Interviewer: The target is a short-chain dehydrogenase from Bacteroidota, possibly just one domain: MTTEQIEKFISPEHISKKPVRISFKTRNNVVGLFLDVADFNDLKAKNFWRVVLESNIEDWKKSQNMSLARIFNGAEFTRLAPFNEK

The starting binder is an antibody Fv: VH: QVQLVESGGGVVRPGRSLRLSCAASGFTLSDFGMNWVRQAPGKGLEWVAYIGGDGSKKYYRDSVKGRFTISRDDSKNTLYLQMNSLRTEDTAVYYCARADGGLGDGPGELNPFGVWGLGTTVTVSS VL: DIVMTQSPLSLSVTPGEPASISCRSSQSLLYSNGIEFLDWYLQKPGHSPQLLIYLVSIRASGVPDRFSGSGSGTEYTLKISRVEAEDVGVYYCMQSLQFPHTFGQGTKLEIK

Modelled complex:
């Protein structure tokens, strides 16, 4: 997906608020939370995105440790969809 | 909170074996690609081996292929480096390092080593 | 294998003055979409390495803005606009475009 397509989907409803289901070209889907942190604009300019995977969201909420977030290449995304947490 | 701690280094003679451990805390090890990087005394950094987050992809530098095996135990959240047929040239401080990109083995994945361990010393001498 | 060559290998700088370190790759580090997989690390005396800059120019968390990275293709530069005593150590570039990942030889920065 392009930077613009990804940004349009995650902002303002999902970024740092709601997890997203991410589909990839060559790997299994993941569920994660897109973060708006210090390097967000620098990464976005290159179509890279910090995402906390579902297994680490609770720890992220407690600590806000950026080391819990992974960096994904947006060019490898094929689709973004809302994730129902319930 | 996020931490890597290596152990299992020591002094051994050439031809012997050692197993290094890297205990991860504060994150799930299988969510990241993991690396071993070494540094000989007074020398620069040298990448040694990689294991992908799902464990299906492993890569080694040529000088250790067939002698070293990278592995992990997800139930212990621990990375390993099995070092067989050790040579004097393998003498170094060994670091484990976490790749912060995706699962670390896809096309165009970003692989900065954002988390490093403290290092464990391996000395191979006759 | 991609060979990474750093220059200079040693640098002695008066505090408050700028410093510049070059890194050259034996082949292009360019991936699709103009992305270049070049990172910089600092190893302070007696410490493990730490990430300084990734993707050529993005500062890692907690890295002061006096550090900047630039370059493209096969030529990359790390700059420190005003060197401080805490900047002492060995600086490494690394390519992560392909396996094996490879480091430069390191550049030792000292204070005059």
């Amino acid at each position: 997906m392009t930077t613009e397509q990804i940004e349009k989907f995650i902002s303002p409803e999902h970024i740092s608020k709601k997890p997203v289901r991410i589909s990839f070209k060559t790997r299994n889907n993941v569920v994660g939370l897109f973060l708006d942190v210090a390097d967000f604009n620098d990464l976005k300019a290159k179509n890279f995105w910090r995402v906390v995977l579902e297994s680490n969201i609770e720890d992220w909420k407690k600590s806000q440790n950026m080391s819990l977030a992974r960096i994904f290449n947006g060019a490898e995304f094929t689709r973004l969809a809302p994730f129902n947490e319930k | 909170q996020v931490q890597l701690v290596e152990s299992g280094g020591g002094v051994v003679r050439p031809g012997r074996s050692l197993r290094l451990s890297c205990a991860a805390s504060g994150f799930t090890l299988s969510d990241f690609g993991m690396n071993w990087v070494r540094q000989a005394p007074g020398k620069g950094l040298e990448w040694v081996a990689y294991i992908g987050g799902d464990g299906s992809k492993k890569y080694y530098r040529d000088s250790v292929k067939g002698r070293f095996t990278i592995s992990r135990d997800d139930s212990k959240n621990t990375l390993y480096l099995q070092m067989n047929s050790l040579r004097t040239e393998d003498t170094a401080v060994y670091y484990c390092a976490r790749a912060d990109g995706g699962l670390g083995d896809g096309p165009g994945e970003l692989n900065p080593f954002g988390v490093w361990g403290l290092g464990t010393t391996v000395t191979v001498s006759s | 294998d991609i060979v990474m060559t750093q220059s200079p290998l040693s640098l002695s700088v008066t505090p408050g003055e700028p410093a510049s370190i070059s890194c050259r790759s034996s082949q292009s580090l360019l991936y699709s979409n103009g992305i270049e997989f070049l990172d910089w690390y600092l190893q302070k005396p007696g410490h493990s390495p730490q990430l300084l800059i990734y993707l050529v120019s993005i500062r890692a968390s907690g890295v002061p803005d006096r550090f900047s990275g630039s370059g493209s293709g096969t030529e990359y530069t790390l700059k420190i606009s005003r060197v401080e005593a805490e900047d002492v150590g060995v600086y490494y570039c690394m390519q992560s475009l392909q396996f094996p990942h490879t480091f430069g030889q390191g550049t030792k920065l000292e204070i005059k």

Where do they meet?

Designer: VH contacts a stretch of the target including S67, R70, I71 and N73, along with R27, L53, S55 and N56. VL covers D39, D42, L43 and K46, and both chains reach F48 and I71. Numbering is sequential along each chain; binder residues carry VH or VL, and unlabelled residues are the target's. All structures and binding effects here are computed and would need experimental confirmation.

Interviewer: What does VH G26F do?

Designer: The glycine only grazes L68, and the substitution is predicted to be neutral. Phenylalanine makes no more contact despite its size, so the start remains the parent sequence, the one candidates are built on.

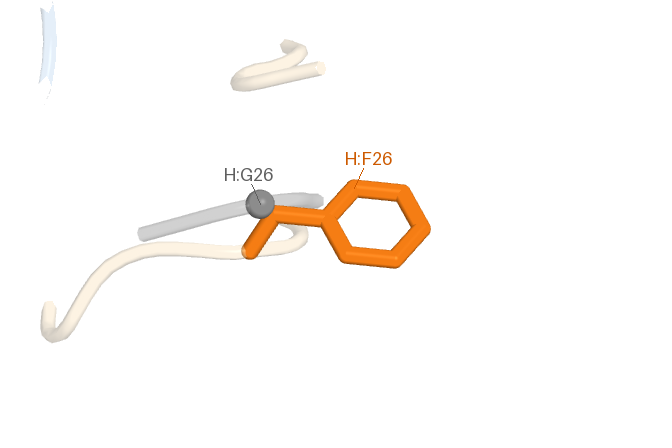
VH G26F, with the old residue gray and the new orange; target residues, blue in close-ups, are too distant to appear. Dashes in these pictures mark polar contacts in a single prediction; the discussion ignores those that don't recur across predictions.

Interviewer: And VH G53Y?

Designer: This glycine in CDR-H2 has no steady target contact. With tyrosine, predicted affinity is far higher. The ring lies against R27, probably giving the flat arginine group a surface to rest on, while VH F32 gains contact with A69 and VH L103 with E76. This becomes the parent sequence.

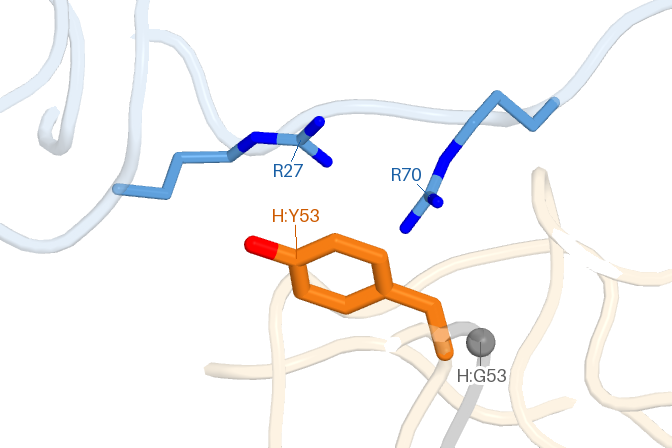
VH G53Y with target R27 and R70.

Interviewer: What about VH L110I?

Designer: The leucine, in CDR-H3, sits against F48 and I71. The candidate is expected to be a weaker binder. Isoleucine keeps both contacts, but packing on S67, A69 and F24 disappears elsewhere, so branching nearer the backbone may shift the loop.

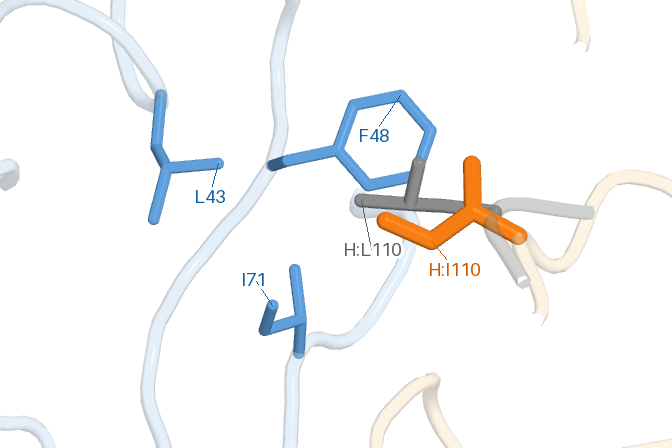
VH L110I beside target L43, F48 and I71.

Interviewer: How does VH D100E + VH P112D + VL I35V fare?

Designer: VH D100 pairs backbone to backbone with I71, VH P112 has no steady contact, and VL I35 touches K46 and F48. The predicted effect is negative. The backbone bond survives and VL L55 gains one to K46, but valine reaches only F48, and VL S61 leaves M66. Lost packing may matter, though no single substitution can be blamed.

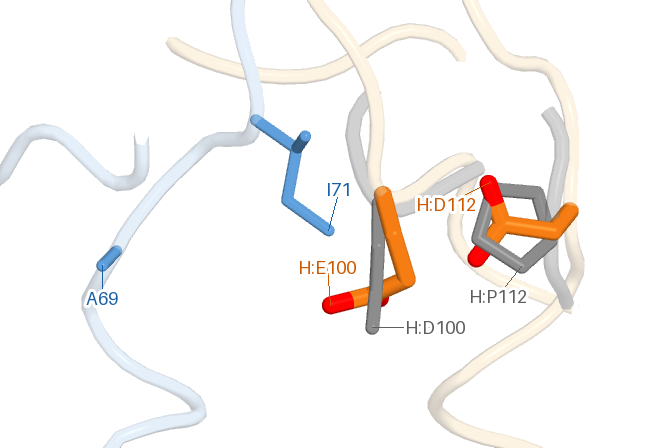
VH D100E + VH P112D with target A69 and I71.

Interviewer: What happens with VH F32M?

Designer: The phenylalanine, in CDR-H1, rests on A69 and R70. Methionine is predicted to be deleterious. It keeps only R70, and VH D31 trades its N56 hydrogen bond for a salt bridge to R27. The rigid ring probably helps position this loop.

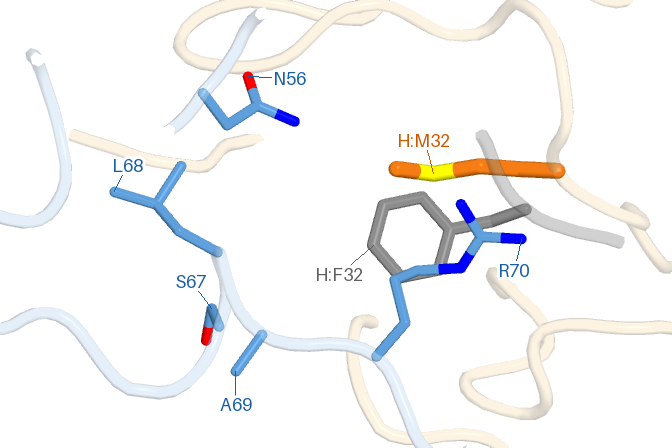
VH F32M near target N56, A69 and R70.

Interviewer: And VL I35W?

Designer: The isoleucine, in CDR-L1, lies against K46 and F48. Predicted affinity is far lower. Tryptophan touches the same pair, while VH L103 loses F24. Its bulk might disturb the fit, but the contacts don't explain so large a drop.

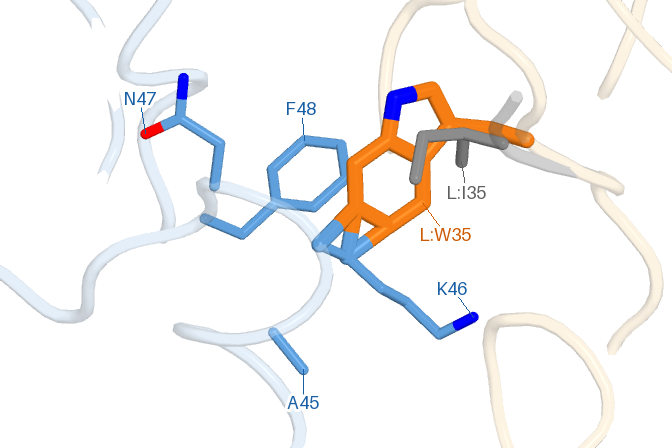
VL I35W beside target K46 and F48.

Interviewer: What does the model make of VH G101E?

Designer: The glycine brushes R70 and I71. This candidate is less likely to bind, by the model. Glutamate skims R70 through N73 without forming a salt bridge, so it may bring an uncompensated charge into the interface.

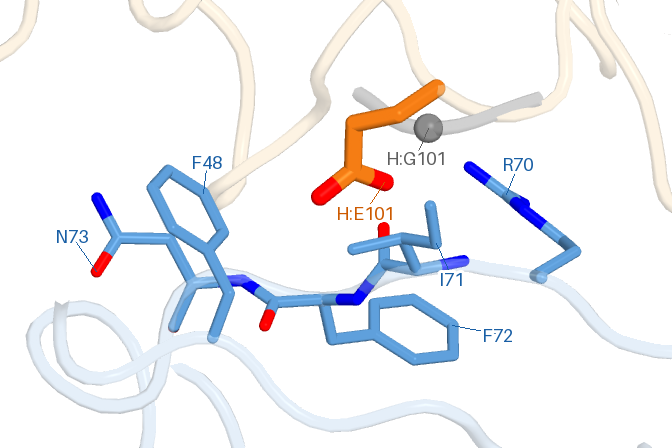
VH G101E with target F48 and R70 through N73.

Interviewer: How about VL Y54V?

Designer: This framework tyrosine hydrogen-bonds to D39 and leans on L43 and I71. Predicted affinity is lower with valine, which has no steady target contact and is presumably too short to reach that patch.

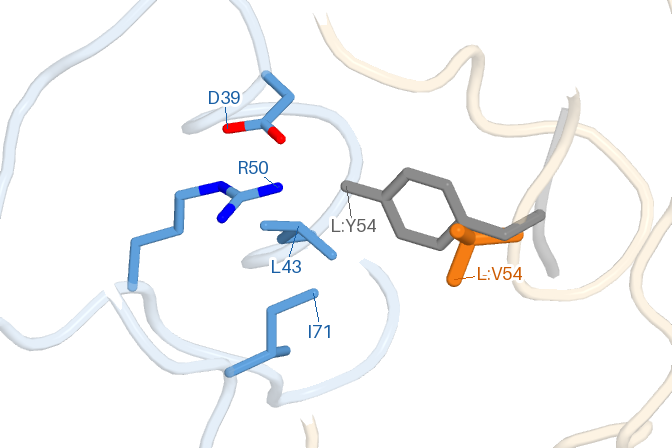
VL Y54V with target D39, L43, R50 and I71.

Interviewer: And VH Y53S?

Designer: The tyrosine lies against R27. Serine is predicted to be strongly deleterious. It merely grazes R70, and VH L103 loses F24 and E76. With glycine also far behind tyrosine, the ring seems to supply something a hydroxyl alone cannot.

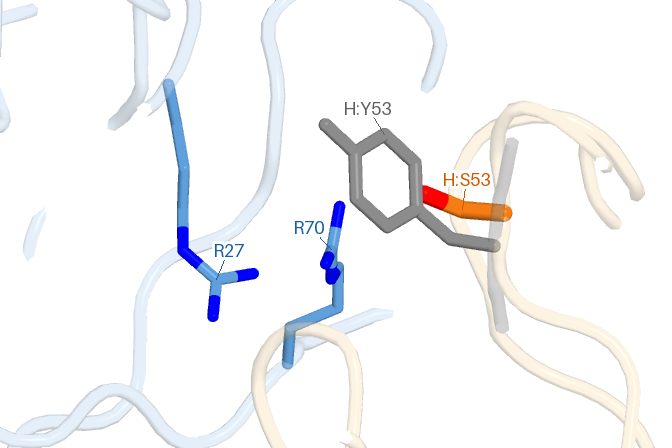
VH Y53S near target R27 and R70.

Interviewer: What comes of VH T28Y + VH G101I + VL F37E?

Designer: VH T28 hydrogen-bonds to N56, VH G101 brushes R70 and I71, and VL F37 lightly touches F48. The combination is expected to be a weaker binder. Tyrosine meets S55, isoleucine meets F48 and I71, and glutamate finds no steady partner. Meanwhile VH L110 loses I71 and VL I35 loses K46, so the new packing may displace better contacts.

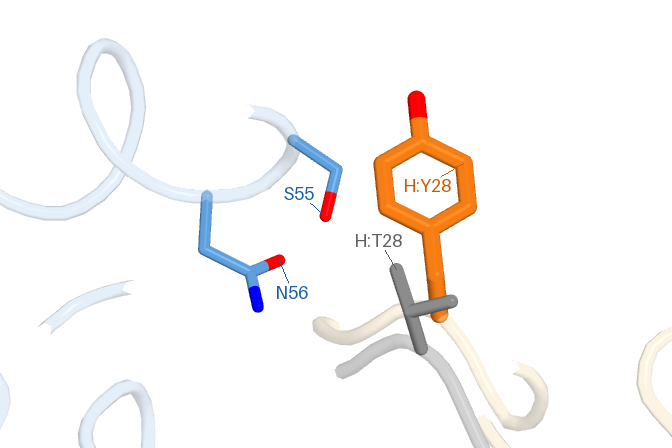
VH T28Y beside target S55 and N56.

Interviewer: What about VH F32L?

Designer: The parent's ring covers A69 and R70, and the predicted effect is negative. Like methionine, leucine keeps only R70, and VH D31 again swaps N56 for R27. Hydrophobicity alone appears insufficient here.

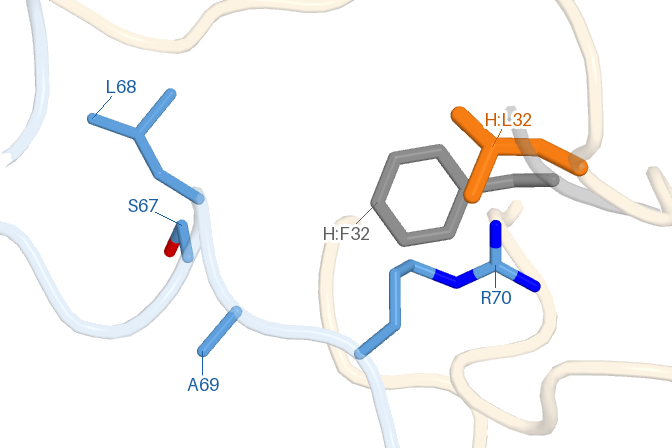
VH F32L with target S67 through R70.

Interviewer: And VH R98Y?

Designer: The arginine hydrogen-bonds to the backbone of S67. Predicted affinity is essentially unchanged. Tyrosine keeps that bond and adds packing on S67. Gains elsewhere at L68 and S55 may offset lost contacts, including those with A69 and K46. The parent sequence keeps arginine.

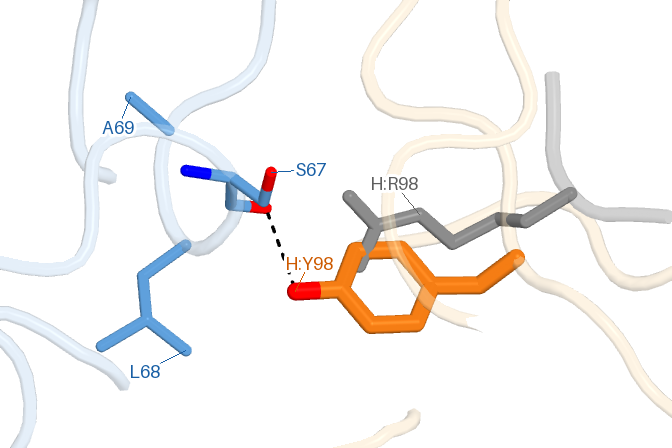
VH R98Y beside target S67, L68 and A69.

Interviewer: How does VH A99D + VH E109D + VL Y54M compare?

Designer: VH A99 has no steady contact, VH E109 sits near the like charge of E76, and VL Y54 touches D39, L43 and I71. This candidate is expected to be a stronger binder and becomes the parent sequence. VH D99 makes no steady contact either, VH D109 just brushes N73, and methionine retains L43 and I71 without the D39 bond. Relief of charge repulsion is plausible, but the three contributions can't be separated.

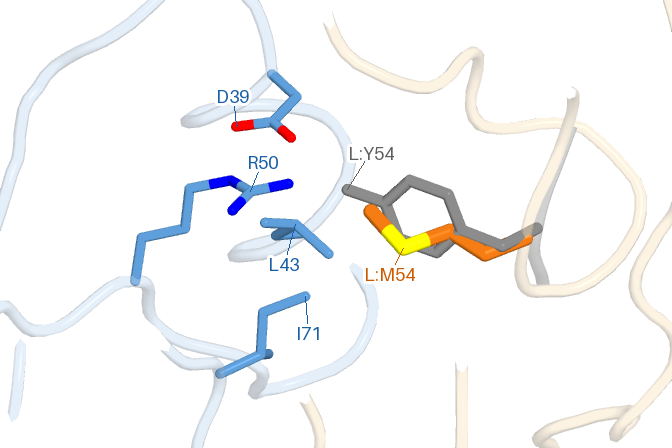
VL Y54M with target D39, L43, R50 and I71.

Interviewer: What about VH Y53W + VH G102S + VL I58R?

Designer: VH Y53 rests on R27, the backbone of VH G102 bonds to R70 and I71, and VL I58 contacts D42, L43 and K46. By the model, the candidate is far less likely to bind. No reliable bound arrangement emerges, so there are no contacts to explain why.

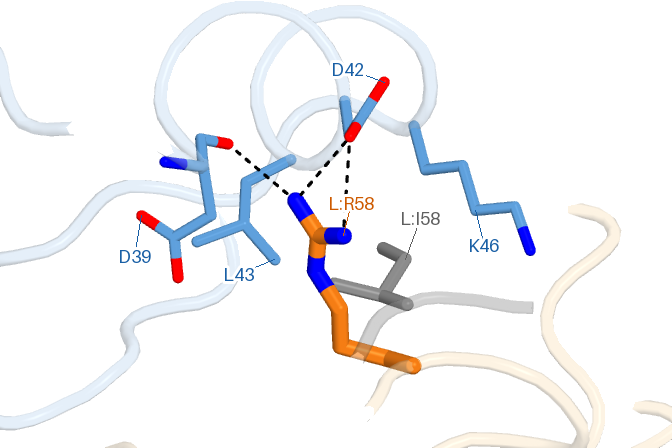
VL I58R with target D39, D42, L43 and K46.

Interviewer: And VH R98Y + VH G102A + VH L103I?

Designer: VH R98 bonds to S67 and VH G102 to R70 and I71, while VH L103 touches R27 and E76. The predicted effect is strongly negative. Yet those contacts persist, and isoleucine adds F24 and F72, so the contacts don't explain it. Since VH R98Y alone is neutral in the earlier parent, strain from the other two substitutions is one possibility.

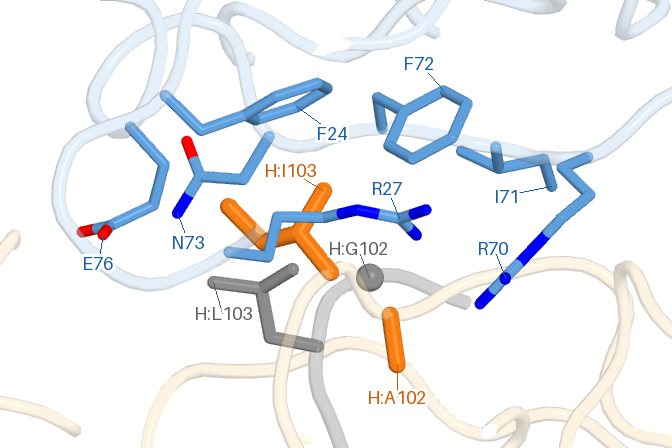
VH L103I + VH G102A near target F24, R27, R70, I71, F72 and E76.

Interviewer: What does VH D99L do?

Designer: The aspartate has no steady contact with the target. Leucine is predicted to be deleterious, though it has none either. Any effect is presumably indirect, perhaps through the shape of CDR-H3.

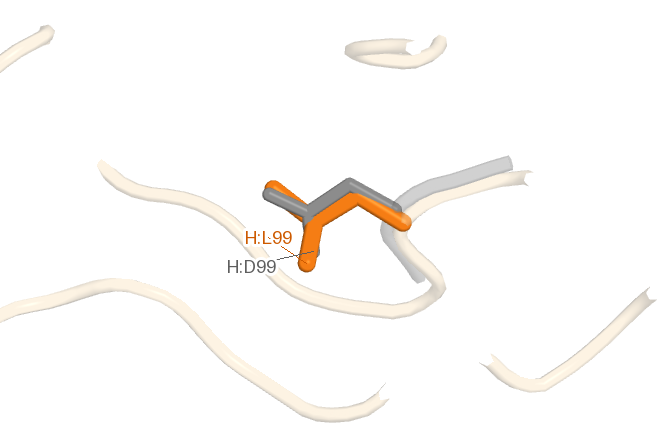
VH D99L, with no target residue close enough to draw.

Interviewer: And VH L103D?

Designer: The leucine lies against R27 and E76. Predicted affinity is higher, and this becomes the parent sequence. Aspartate forms salt bridges with both R27 and R70, while VH Y53 gains a hydrogen bond to the N28 backbone and VH D105 one to T26. Pairing with two arginines probably helps outweigh the loss of the VH G102 backbone bonds to R70 and I71.

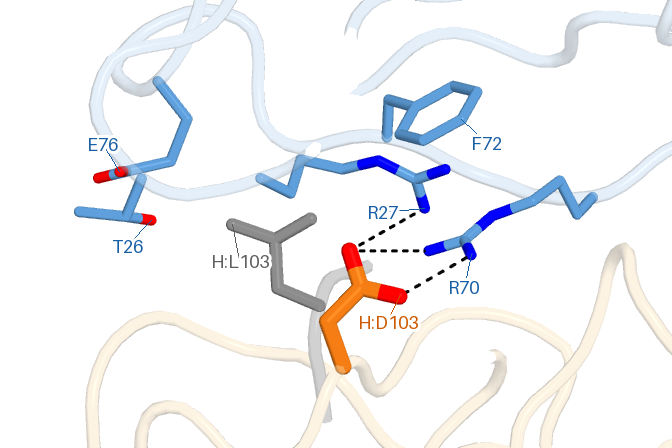
VH L103D with target T26, R27, R70, F72 and E76.

Interviewer: Which candidate ranks highest overall?

Designer: That one, which is expected to be a far stronger binder than the start. It carries VH G53Y + VH A99D + VH L103D + VH E109D + VL Y54M: VH: QVQLVESGGGVVRPGRSLRLSCAASGFTLSDFGMNWVRQAPGKGLEWVAYIGYDGSKKYYRDSVKGRFTISRDDSKNTLYLQMNSLRTEDTAVYYCARDDGGDGDGPGDLNPFGVWGLGTTVTVSS VL: DIVMTQSPLSLSVTPGEPASISCRSSQSLLYSNGIEFLDWYLQKPGHSPQLLIMLVSIRASGVPDRFSGSGSGTEYTLKISRVEAEDVGVYYCMQSLQFPHTFGQGTKLEIK

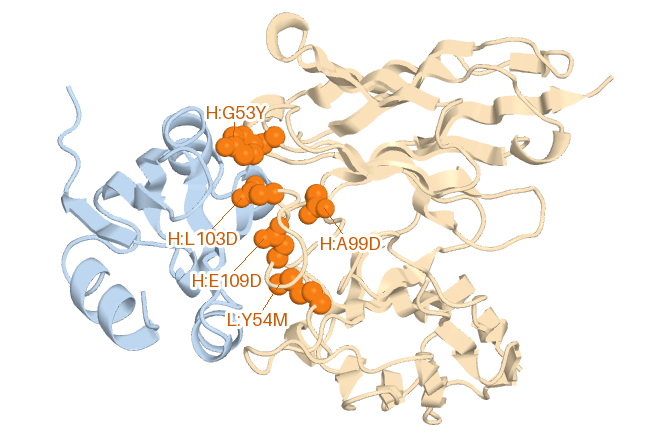
The final complex, with the target pale blue, the binder pale orange and side chains that differ from the start as orange spheres.

Interviewer: So what does this target want from a binder?

Designer: Around its arginines, the predictions favor tyrosine at VH 53 against R27 and aspartate at VH 103 bridging R27 and R70. Phenylalanine at VH 32 covers A69 and R70, polar VH T28 and VH D31 bond to S55 and N56, and the CDR-H3 backbone pairs with I71.

Over L43, K46, F48 and I71, they favor hydrophobic side chains of the proper reach: leucine at VH 110, isoleucine at VL 35, and methionine or tyrosine rather than valine at VL 54, with VL L55 and VL I58 alongside. Aspartate beats leucine at VH 99, while aspartate at VH 109 is supported only in combination.

They disfavor small residues at VH 53, methionine or leucine at VH 32, tryptophan at VL 35 and glutamate at VH 101. Keeping the glycines at VH 101 and VH 102 looks prudent, since every candidate replacing either has lower predicted affinity, even when it adds contacts.